# Antibody Fv mutants against the Spo0A C-terminal domain

The target was the sporulation initiation factor Spo0A C-terminal domain-containing protein from Eubacteriales.

Target sequence: MKIYSEDAYHLLHRLGATANYTGFSYLVRALQLCAEEPERLLLVTKWLYPDVAKQYGTNWKAVERNIRTVGRVIWNSNRPLLEDLARRELSQKPCTAQLLAILHASLLPSGSSTDEE

Starting Fv, numbered sequentially along each chain: VH: DVQLQESGPSLVKPSQTLSLTCSVTGDSITDDYWSWIRKFPGNRLEYMGYVDDGGKTYYNPSLKSRISITRDTSKNQYYLDLNSVTTEDTATYYCANLSLEYWGQGTLVTVSA VL: DIVLTQSPATLSVTPGNSVSLSCRASQSVSKFLHWYQQKSHESPRLLIKAASERVSGIPSRFSGSGSGTDFTLSINSVETEDFGMYFCQQDSTLLDTFGGGTKLEIK

Predicted complex (target, then binder):
Amino acid sequence: MKIYSEDAYHLLHRLGATANYTGFSYLVRALQLCAEEPERLLLVTKWLYPDVAKQYGTNWKAVERNIRTVGRVIWNSNRPLLEDLARRELSQKPCTAQLLAILHASLLPSGSSTDEE
Amino acid sequence: DVQLQESGPSLVKPSQTLSLTCSVTGDSITDDYWSWIRKFPGNRLEYMGYVDDGGKTYYNPSLKSRISITRDTSKNQYYLDLNSVTTEDTATYYCANLSLEYWGQGTLVTVSA
Amino acid sequence: DIVLTQSPATLSVTPGNSVSLSCRASQSVSKFLHWYQQKSHESPRLLIKAASERVSGIPSRFSGSGSGTDFTLSINSVETEDFGMYFCQQDSTLLDTFGGGTKLEIK
């Protein structure tokens, strides 16, 4: 999934997140896993975060906390772009599952057959 | 300086619903996950469940049919409802954040006829 | 469920002496084992996180070690304020679990 890794990296940079945040790497890996199996977005704490945690030698709570920190950085740094990706105004900072869904949808290849979720 | 405080009745009759409130100050409840834990007589601790930053819940499987955790973001409070209690639910109930760094003072709830 | 077994159940110690408290997990929790102190009528207080990381403000006489299934909390030169209950807790999986506790009491 190197192609999606590079796309996710550039998207997060545009949103104001940088690789010096531990959650940057976790978020990139989470998005790769969602690209492989989108159902992971339905149960992030049960399926997604544990799988990221195994790769990085950590636990699911550390993955969640670090992704949440990046979400706050994105919200404070480039809310207009985040809203553009979400295709709507956001009245408050999205929760981590919503953030992941927004970023996942924006990274899908052109020509996906289904609705954005 | 996050602070949590439990409130609710100290006595509940068998078969009723145990209902507790946790009031959070110093942080928004939308910025973390929030837990309920209980400590039985004899010092056994049990993790009961959490509500996440989006309002979704996780429950200890041993309690799944009886437990409900909800929140009210406008009051910065979250709640525990435990249905159909028995004397075995007598315990000190604590609210805490997800990492269990910040705890309330605990409230003893006795289930007795 | 991951079972945490603490031993001994009670430790009697004279202040100034050192003690070690054991926590054994039924399966590996890697380093995701945490130690708490609870005094009478108080809530649990986090001492050590991730097996060995002392929390800010915790005296240096407290230290933790171990990985996998076997963990130790050491208290060097016990002080009178240290008496109370000690619990281990793991969060390597979605369901957190706790040990049964060790009571540290004056000899």

All structures and effects described here were computed, and none was confirmed by experiment.

## 1. Heavy-chain position 99

Swapping heavy-chain serine 99 to aspartate was predicted to be advantageous. The serine, in CDR-H3, had made no consistent contact, whereas the aspartate formed a salt bridge with Arg65 on a target helix. Pairing with that positive charge probably explained the gain. This mutant became the parent sequence.

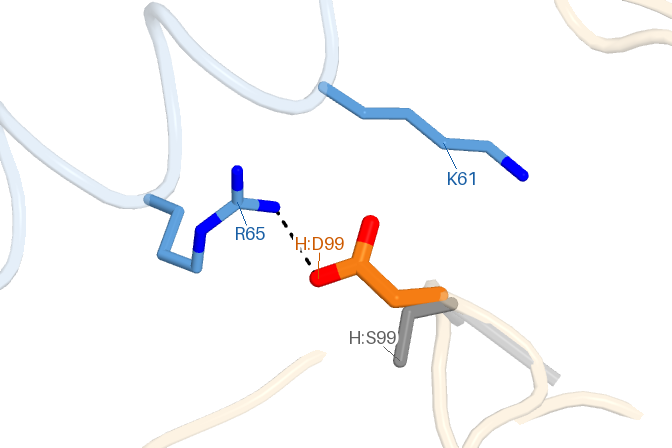
Heavy-chain serine 99 to aspartate, with the old side chain gray, the new one orange, and target Lys61 and Arg65 blue. Each close-up shows one of several predicted models, with close polar atoms joined by dashes; only those that persist from model to model count as bonds in the text.

## 2. Heavy-chain 31 and 32, light-chain 32

Heavy-chain aspartate 31 to phenylalanine, heavy-chain aspartate 32 to glutamate and light-chain phenylalanine 32 to valine together weakened the modelled interaction. In CDR-H1, Glu32 preserved the salt bridge to target Arg68, but Phe31 could only lie against target Lys93, where the aspartate had paired with its charge. The smaller light-chain Val32 reached target Asn59 but no longer Thr58, and light-chain Asp91 lost its backbone hydrogen bond to that asparagine. Any of these losses could have contributed, and the parent sequence was kept.

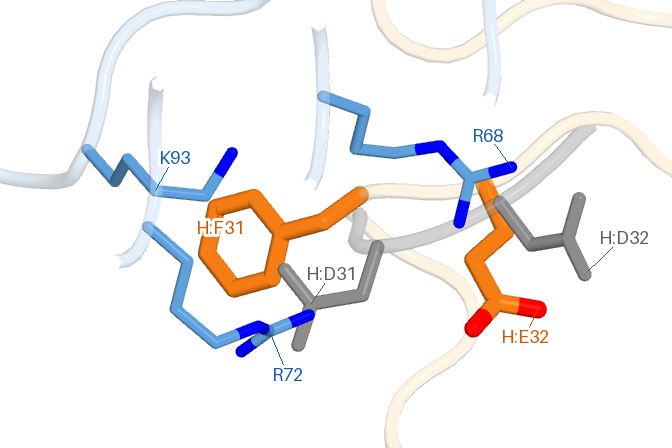
Heavy-chain aspartate 31 to phenylalanine and aspartate 32 to glutamate, with target Arg68, Arg72 and Lys93.

## 3. Heavy-chain 58 and 98, light-chain 94

Heavy-chain tyrosine 58 to aspartate, heavy-chain leucine 98 to glycine and light-chain leucine 94 to phenylalanine were jointly expected to help. In CDR-H2, Asp58 settled against target Lys46 where the tyrosine had lacked a stable partner, and neighbouring Thr57 gained a backbone hydrogen bond to that lysine. Gly98 gave up the leucine's packing against target Trp60 and Lys61 but kept its backbone hydrogen bond to Lys61. Light-chain Phe94 only grazed target Trp60, whereas the leucine had covered Thr45, Kys46 and Trp60. The gains near the lysine may have outweighed the lost packing, though no swap was isolated here. All three entered the parent sequence.

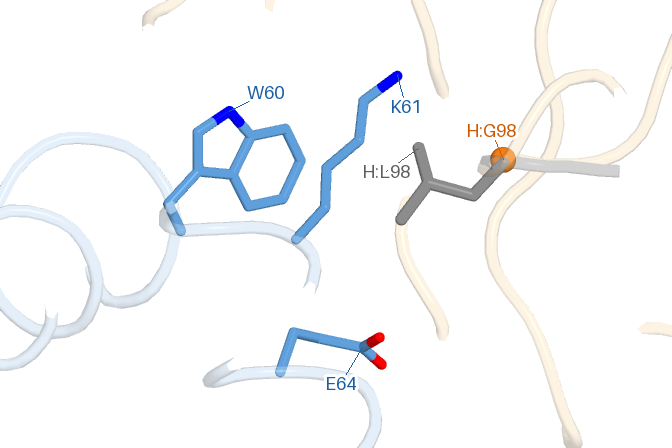
Heavy-chain leucine 98 to glycine, with target Trp60, Lys61 and Glu64.

## 4. Heavy-chain 58, light-chain 30 and 94

With heavy-chain aspartate 58 to valine, light-chain serine 30 to aspartate and light-chain phenylalanine 94 to leucine, the model made binding less likely. Leu94 restored packing against target Lys46 and Trp60, and Asp30, replacing an unengaged serine, brushed target Gly57. Val58 still met target Lys46 but offered no complementary charge, and heavy-chain Thr57 lost its backbone hydrogen bond there. Polar contact at this spot may have mattered more than added packing. The swaps were dropped.

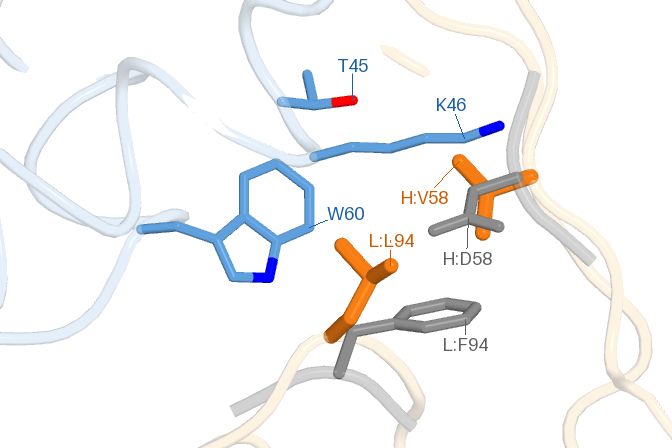
Light-chain phenylalanine 94 to leucine and heavy-chain aspartate 58 to valine, with target Thr45, Lys46 and Trp60.

## 5. Heavy-chain 53, light-chain 32

Heavy-chain aspartate 53 to lysine with light-chain phenylalanine 32 to glutamate was predicted to be severely damaging. The mutant could not be placed reliably on the target, so its contacts were unknown. In the parent sequence, which stayed, Asp53 lay against target Cys95 and hydrogen-bonded to the backbone and side chain of Thr96, despite the like charge of nearby target Glu64. Lysine could not accept such bonds, and glutamate removed the ring resting on target Thr58 and Asn59.

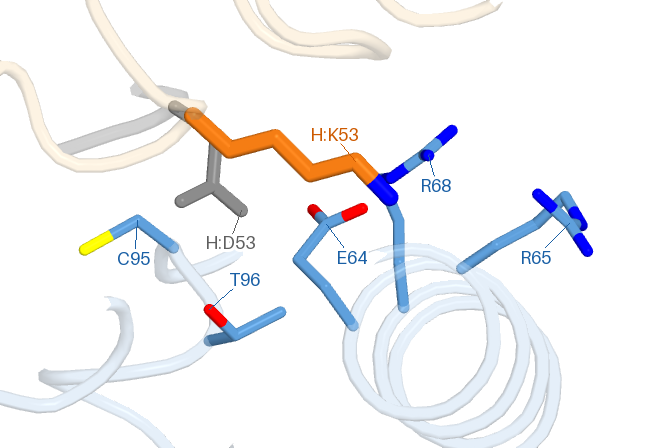
Heavy-chain aspartate 53 to lysine, laid onto the earlier design's pose, with target Glu64, Arg65, Arg68, Cys95 and Thr96.

## 6. Heavy-chain 98, light-chain 52

The modelled interaction got stronger with heavy-chain glycine 98 to asparagine and light-chain serine 52 to aspartate. Asn98 retained the backbone hydrogen bond to target Lys61 and added side-chain packing against it. Heavy-chain Tyr33 shifted from that lysine to target Thr45, gaining a hydrogen bond there as heavy-chain Tyr50 lost one. Position 52, in CDR-L2, had no lasting contact before or after, so the asparagine was the likelier contributor, although it was not tested alone. Both swaps joined the parent sequence.

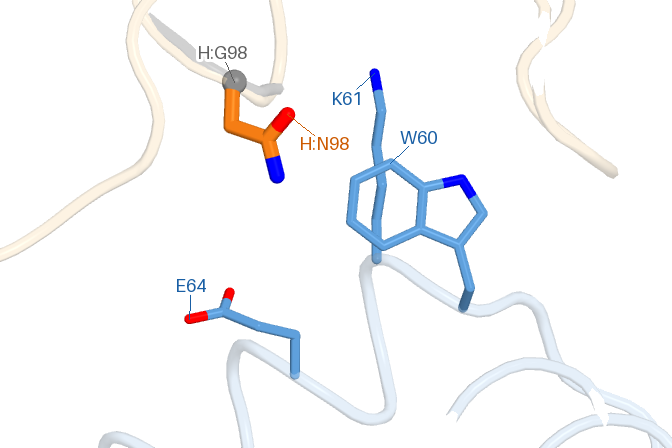
Heavy-chain glycine 98 to asparagine, with target Trp60, Lys61 and Glu64.

## 7. Heavy-chain 52, light-chain 32 and 91

Heavy-chain aspartate 52 to glycine, light-chain phenylalanine 32 to leucine and light-chain aspartate 91 to asparagine were expected to hurt badly. No dependable complex emerged, and the mutant was discarded. Asp52 had only skimmed target Thr45, while Phe32 had covered target Thr58 and Asn59. Asp91, in CDR-L3, had hydrogen-bonded to target Asn59 and formed a salt bridge with Lys61. Neutralising it was a plausible cause, but the other swaps could not be excluded.

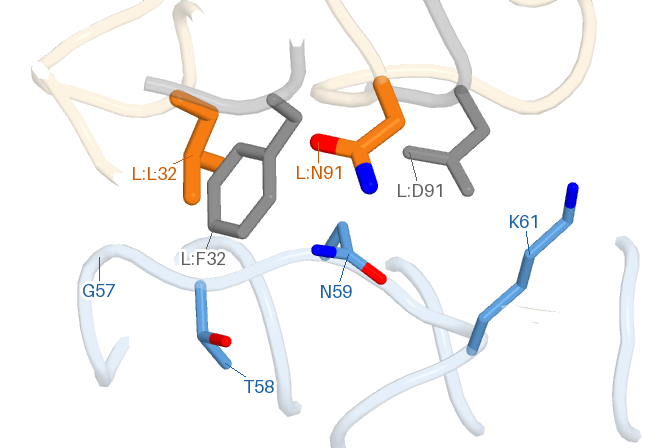
Light-chain phenylalanine 32 to leucine and aspartate 91 to asparagine, with target Gly57, Thr58, Asn59 and Lys61.

## 8. Heavy-chain 31, light-chain 94

Combining heavy-chain aspartate 31 to leucine with light-chain phenylalanine 94 to glutamate made the modelled interaction much weaker. Leu31 kept the backbone hydrogen bond to target Arg68 but forfeited the salt bridge to Lys93, as phenylalanine had. Glu94 traded a glancing contact with target Trp60 for packing against Lys46, without forming a compensating salt bridge. The hydrogen bond to target Thr45 also passed from heavy-chain Tyr33 back to Tyr50. Neither swap was retained.

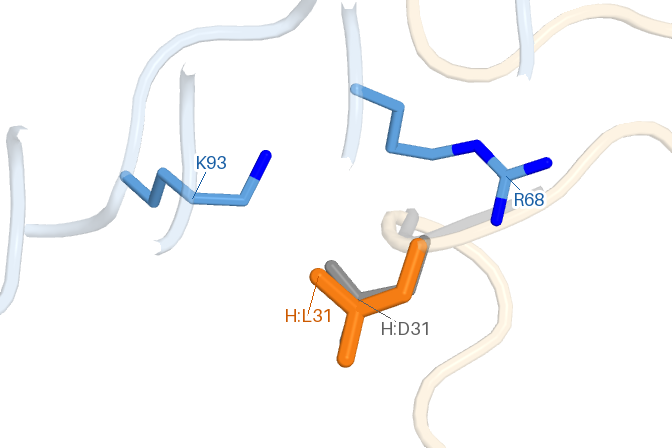
Heavy-chain aspartate 31 to leucine, with target Arg68 and Lys93.

## 9. Heavy-chain position 53

By the model, swapping heavy-chain aspartate 53 to leucine made binding far less likely. The leucine rested against target Arg68 and Cys95 and removed the like-charge pairing with Glu64, but the hydrogen bonds to target Thr96 disappeared. Since this was the only swap, those bonds appeared to be worth more than relief from the repulsion. Asp53 stayed.

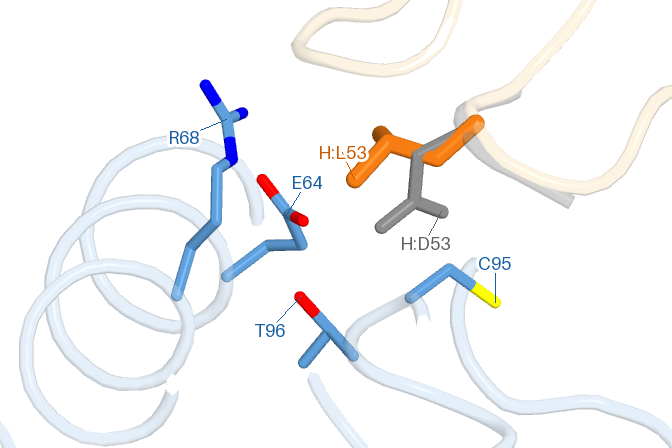
Heavy-chain aspartate 53 to leucine, with target Glu64, Arg68, Cys95 and Thr96.

## 10. Heavy-chain 56, 58 and 99

A mutant carrying heavy-chain lysine 56 to glycine, aspartate 58 to tyrosine and aspartate 99 to glutamine was predicted to be highly damaging. Gly56 lost the lysine's hydrogen bond to the backbone of target Leu42. Tyr58 still touched target Lys46, now without an opposing charge, and Gln99 lay against target Arg65 with no salt bridge. Each swap removed a polar or charged partner, so the cost could not be apportioned. The parent sequence stood.

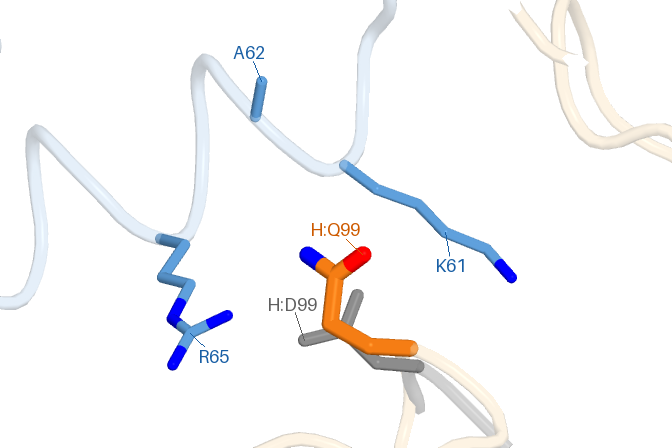
Heavy-chain aspartate 99 to glutamine, with target Lys61, Ala62 and Arg65.

## 11. Heavy-chain position 58

On its own, heavy-chain aspartate 58 to tyrosine was expected to hurt greatly. The ring leaned on target Thr45 instead of Lys46, and heavy-chain Tyr33 lost both its packing and its hydrogen bond at that threonine, although Tyr50 picked up a bond there. A small acidic side chain seemed to suit the neighbourhood of the lysine better, which supported a role for Asp58 in mutant 3. The aspartate was kept.

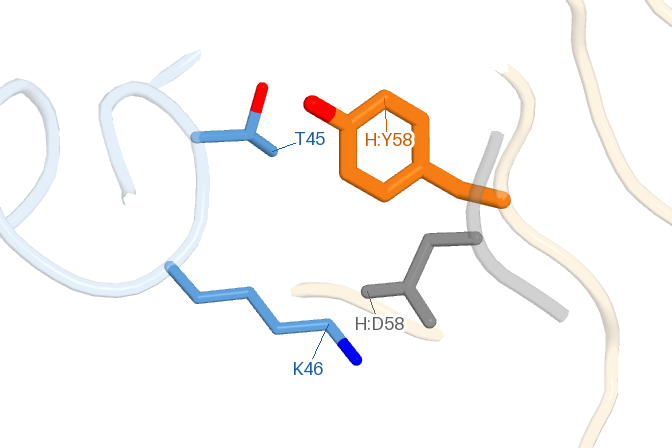
Heavy-chain aspartate 58 to tyrosine, with target Thr45 and Lys46.

## 12. Heavy-chain 50, light-chain 32

The modelled interaction weakened sharply after heavy-chain tyrosine 50 to glutamine and light-chain phenylalanine 32 to isoleucine. Gln50 touched target Trp60 rather than Thr45, and heavy-chain Tyr33 also stopped packing against that threonine. Ile32 still reached target Thr58 and Asn59, but light-chain Asp91 lost its backbone hydrogen bond to Asn59, as with valine in mutant 2. The rings may have helped position their neighbours, and both remained in the parent sequence.

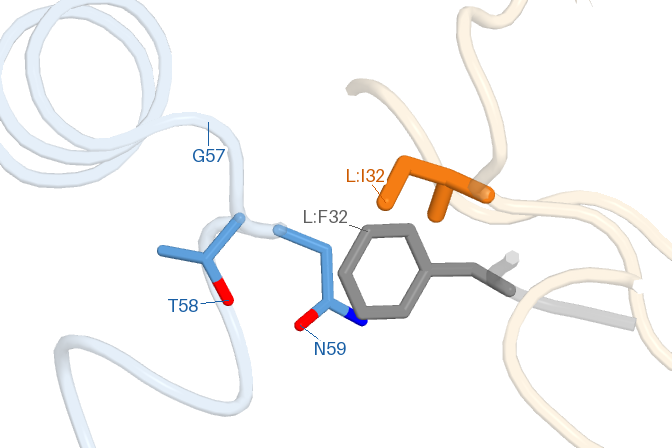
Light-chain phenylalanine 32 to isoleucine, with target Gly57, Thr58 and Asn59.

## 13. Heavy-chain position 98

Heavy-chain asparagine 98 to isoleucine was predicted to be damaging. The isoleucine maintained the packing and backbone hydrogen bond at target Lys61 and additionally reached Trp60, so the contacts did not explain the decline. A branched hydrophobic side chain may have suited these charged surroundings less well. Asn98 was retained.

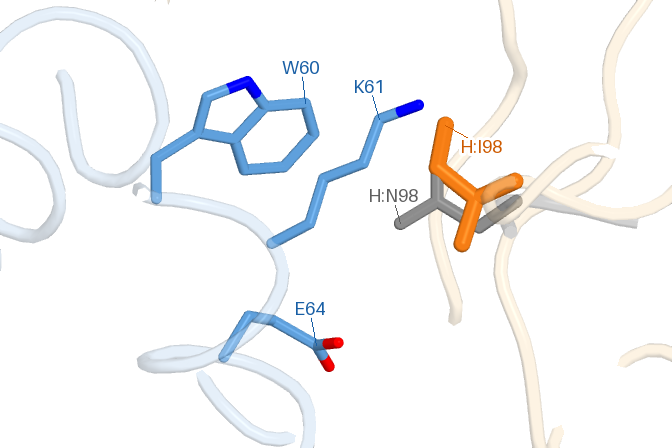
Heavy-chain asparagine 98 to isoleucine, with target Trp60, Lys61 and Glu64.

## 14. Heavy-chain 98, light-chain 91 and 93

Heavy-chain asparagine 98 to tyrosine, light-chain aspartate 91 to proline and light-chain threonine 93 to leucine left the Fv much less likely to bind, by the model. Its position on the target became uncertain. Proline removed the carboxylate that had engaged target Asn59 and Lys61, and tyrosine may have crowded the same lysine. Thr93 had made only marginal contact with target Trp60. None of the swaps was carried forward.

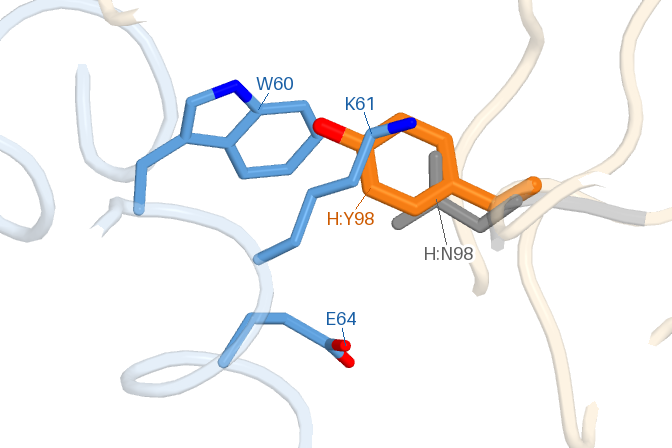
Heavy-chain asparagine 98 to tyrosine, laid onto the earlier design's pose, with target Trp60, Lys61 and Glu64.

## 15. Heavy-chain 31, 53 and 100

Heavy-chain aspartate 31 to isoleucine, aspartate 53 to isoleucine and leucine 100 to lysine were together expected to hurt severely. No trustworthy arrangement was found, and the parent sequence was unchanged. The isoleucines could supply neither the salt bridge to target Lys93 nor the hydrogen bonds to target Thr96. The new lysine replaced a leucine at the edge of target Lys61, possibly adding repulsion.

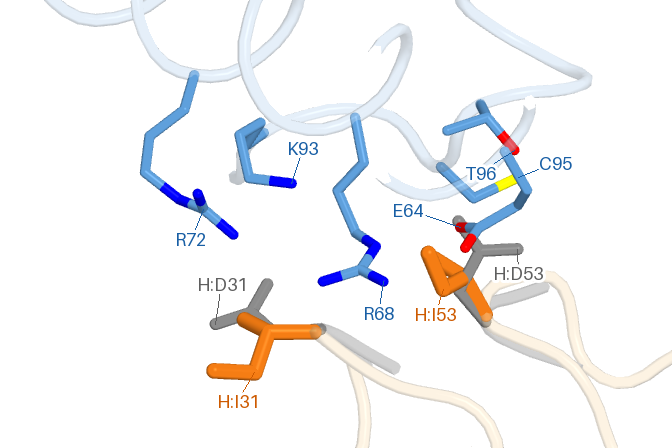
Heavy-chain aspartates 53 and 31 to isoleucine, laid onto the earlier design's pose, with target Glu64, Arg68, Arg72, Lys93, Cys95 and Thr96.

## 16. Heavy-chain 32 and 99, light-chain 32

With heavy-chain aspartate 32 to threonine, heavy-chain aspartate 99 to tyrosine and light-chain phenylalanine 32 to tryptophan, the modelled interaction was far weaker. Thr32 reduced the salt bridge with target Arg68 to a hydrogen bond and packing. Tyr99 lost its predecessor's salt bridge to target Arg65, though heavy-chain Glu101 took over that pairing. The tyrosine also packed against target Lys61 and Arg65 and hydrogen-bonded to Glu64 and Arg68, while light-chain Trp32 preserved the phenylalanine's contacts. These additions apparently did not make up for the missing aspartates and a lost hydrogen bond between heavy-chain Tyr33 and target Thr45. The mutant was set aside.

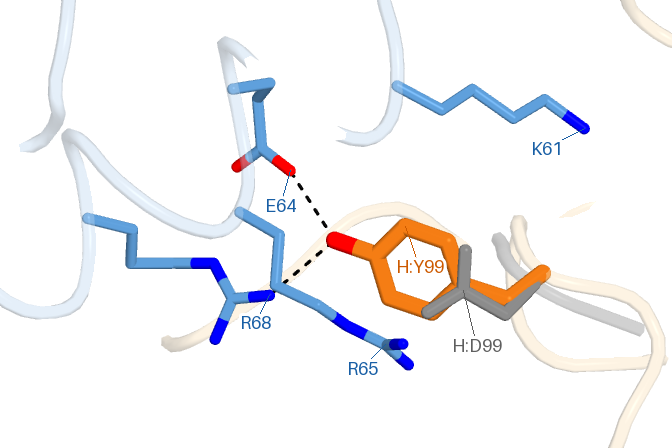
Heavy-chain aspartate 99 to tyrosine, with target Lys61, Glu64, Arg65 and Arg68.

## 17. Heavy-chain position 53

Swapping heavy-chain aspartate 53 to tyrosine was predicted to be very damaging. The ring lay against target Pro94 and Cys95 without bonding to Thr96, and heavy-chain Tyr33 lost its hydrogen bond to target Thr45. As with leucine, packing did not seem to replace a short hydrogen-bond acceptor. The parent sequence was kept.

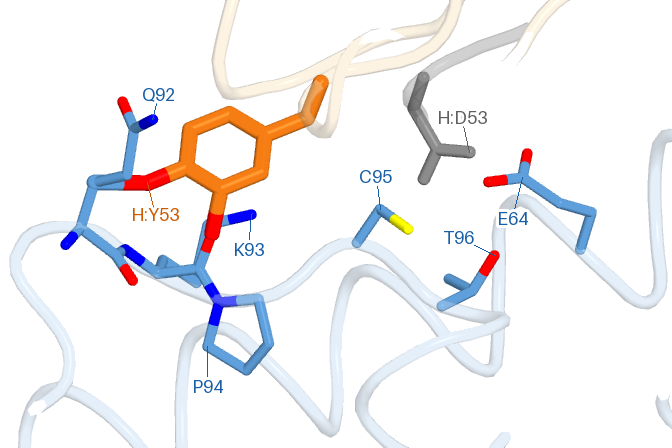
Heavy-chain aspartate 53 to tyrosine, with target Glu64, Gln92, Lys93, Pro94, Cys95 and Thr96.

## The final design and what the predictions favored

Mutant 6 was the best overall, with a confidently modelled interface and a far stronger predicted interaction than the starting Fv. It differed from the start at heavy-chain Asp58, Asn98 and Asp99 and light-chain Asp52 and Phe94.

Final sequence: VH: DVQLQESGPSLVKPSQTLSLTCSVTGDSITDDYWSWIRKFPGNRLEYMGYVDDGGKTDYNPSLKSRISITRDTSKNQYYLDLNSVTTEDTATYYCANNDLEYWGQGTLVTVSA VL: DIVLTQSPATLSVTPGNSVSLSCRASQSVSKFLHWYQQKSHESPRLLIKAADERVSGIPSRFSGSGSGTDFTLSINSVETEDFGMYFCQQDSTFLDTFGGGTKLEIK

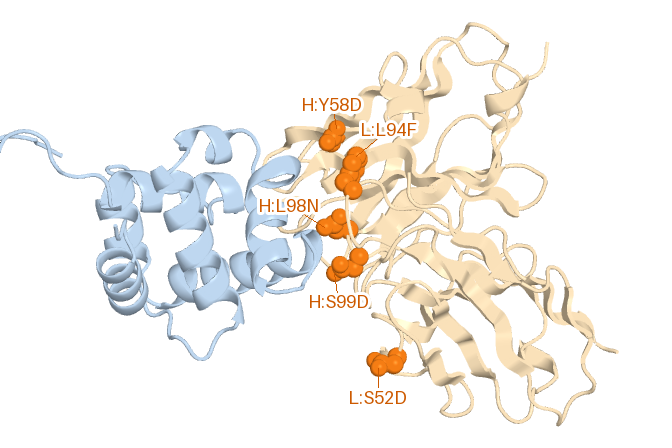
The whole final complex, with the target pale blue, the binder pale orange and side chains that differed from the start as orange spheres.

The predictions favored acidic side chains facing the target's lysines and arginines. Heavy-chain Asp31, Asp32 and Asp99 paired with target Lys93, Arg68 and Arg65, respectively, while light-chain Asp91 and Asp96 shared target Lys61. Heavy-chain Asp58 sat against target Lys46, and heavy-chain Asp53 hydrogen-bonded to target Thr96. Single swaps supported the aspartates at heavy-chain 53, 58 and 99, and asparagine over isoleucine at heavy-chain 98.

Around these charges, heavy-chain Tyr33 covered target Thr45, Trp60 and Glu64, heavy-chain Tyr50 rested on target Thr45, and light-chain Phe32 covered target Thr58 and Asn59. Heavy-chain Lys56 bonded to the backbone of target Leu42. These positions were untested or changed only in combination, so their requirements were less certain.

Above all, the predictions argued against trading interface aspartates for neutral, hydrophobic or bulky residues, even when the replacement added packing or removed a like-charge neighbour.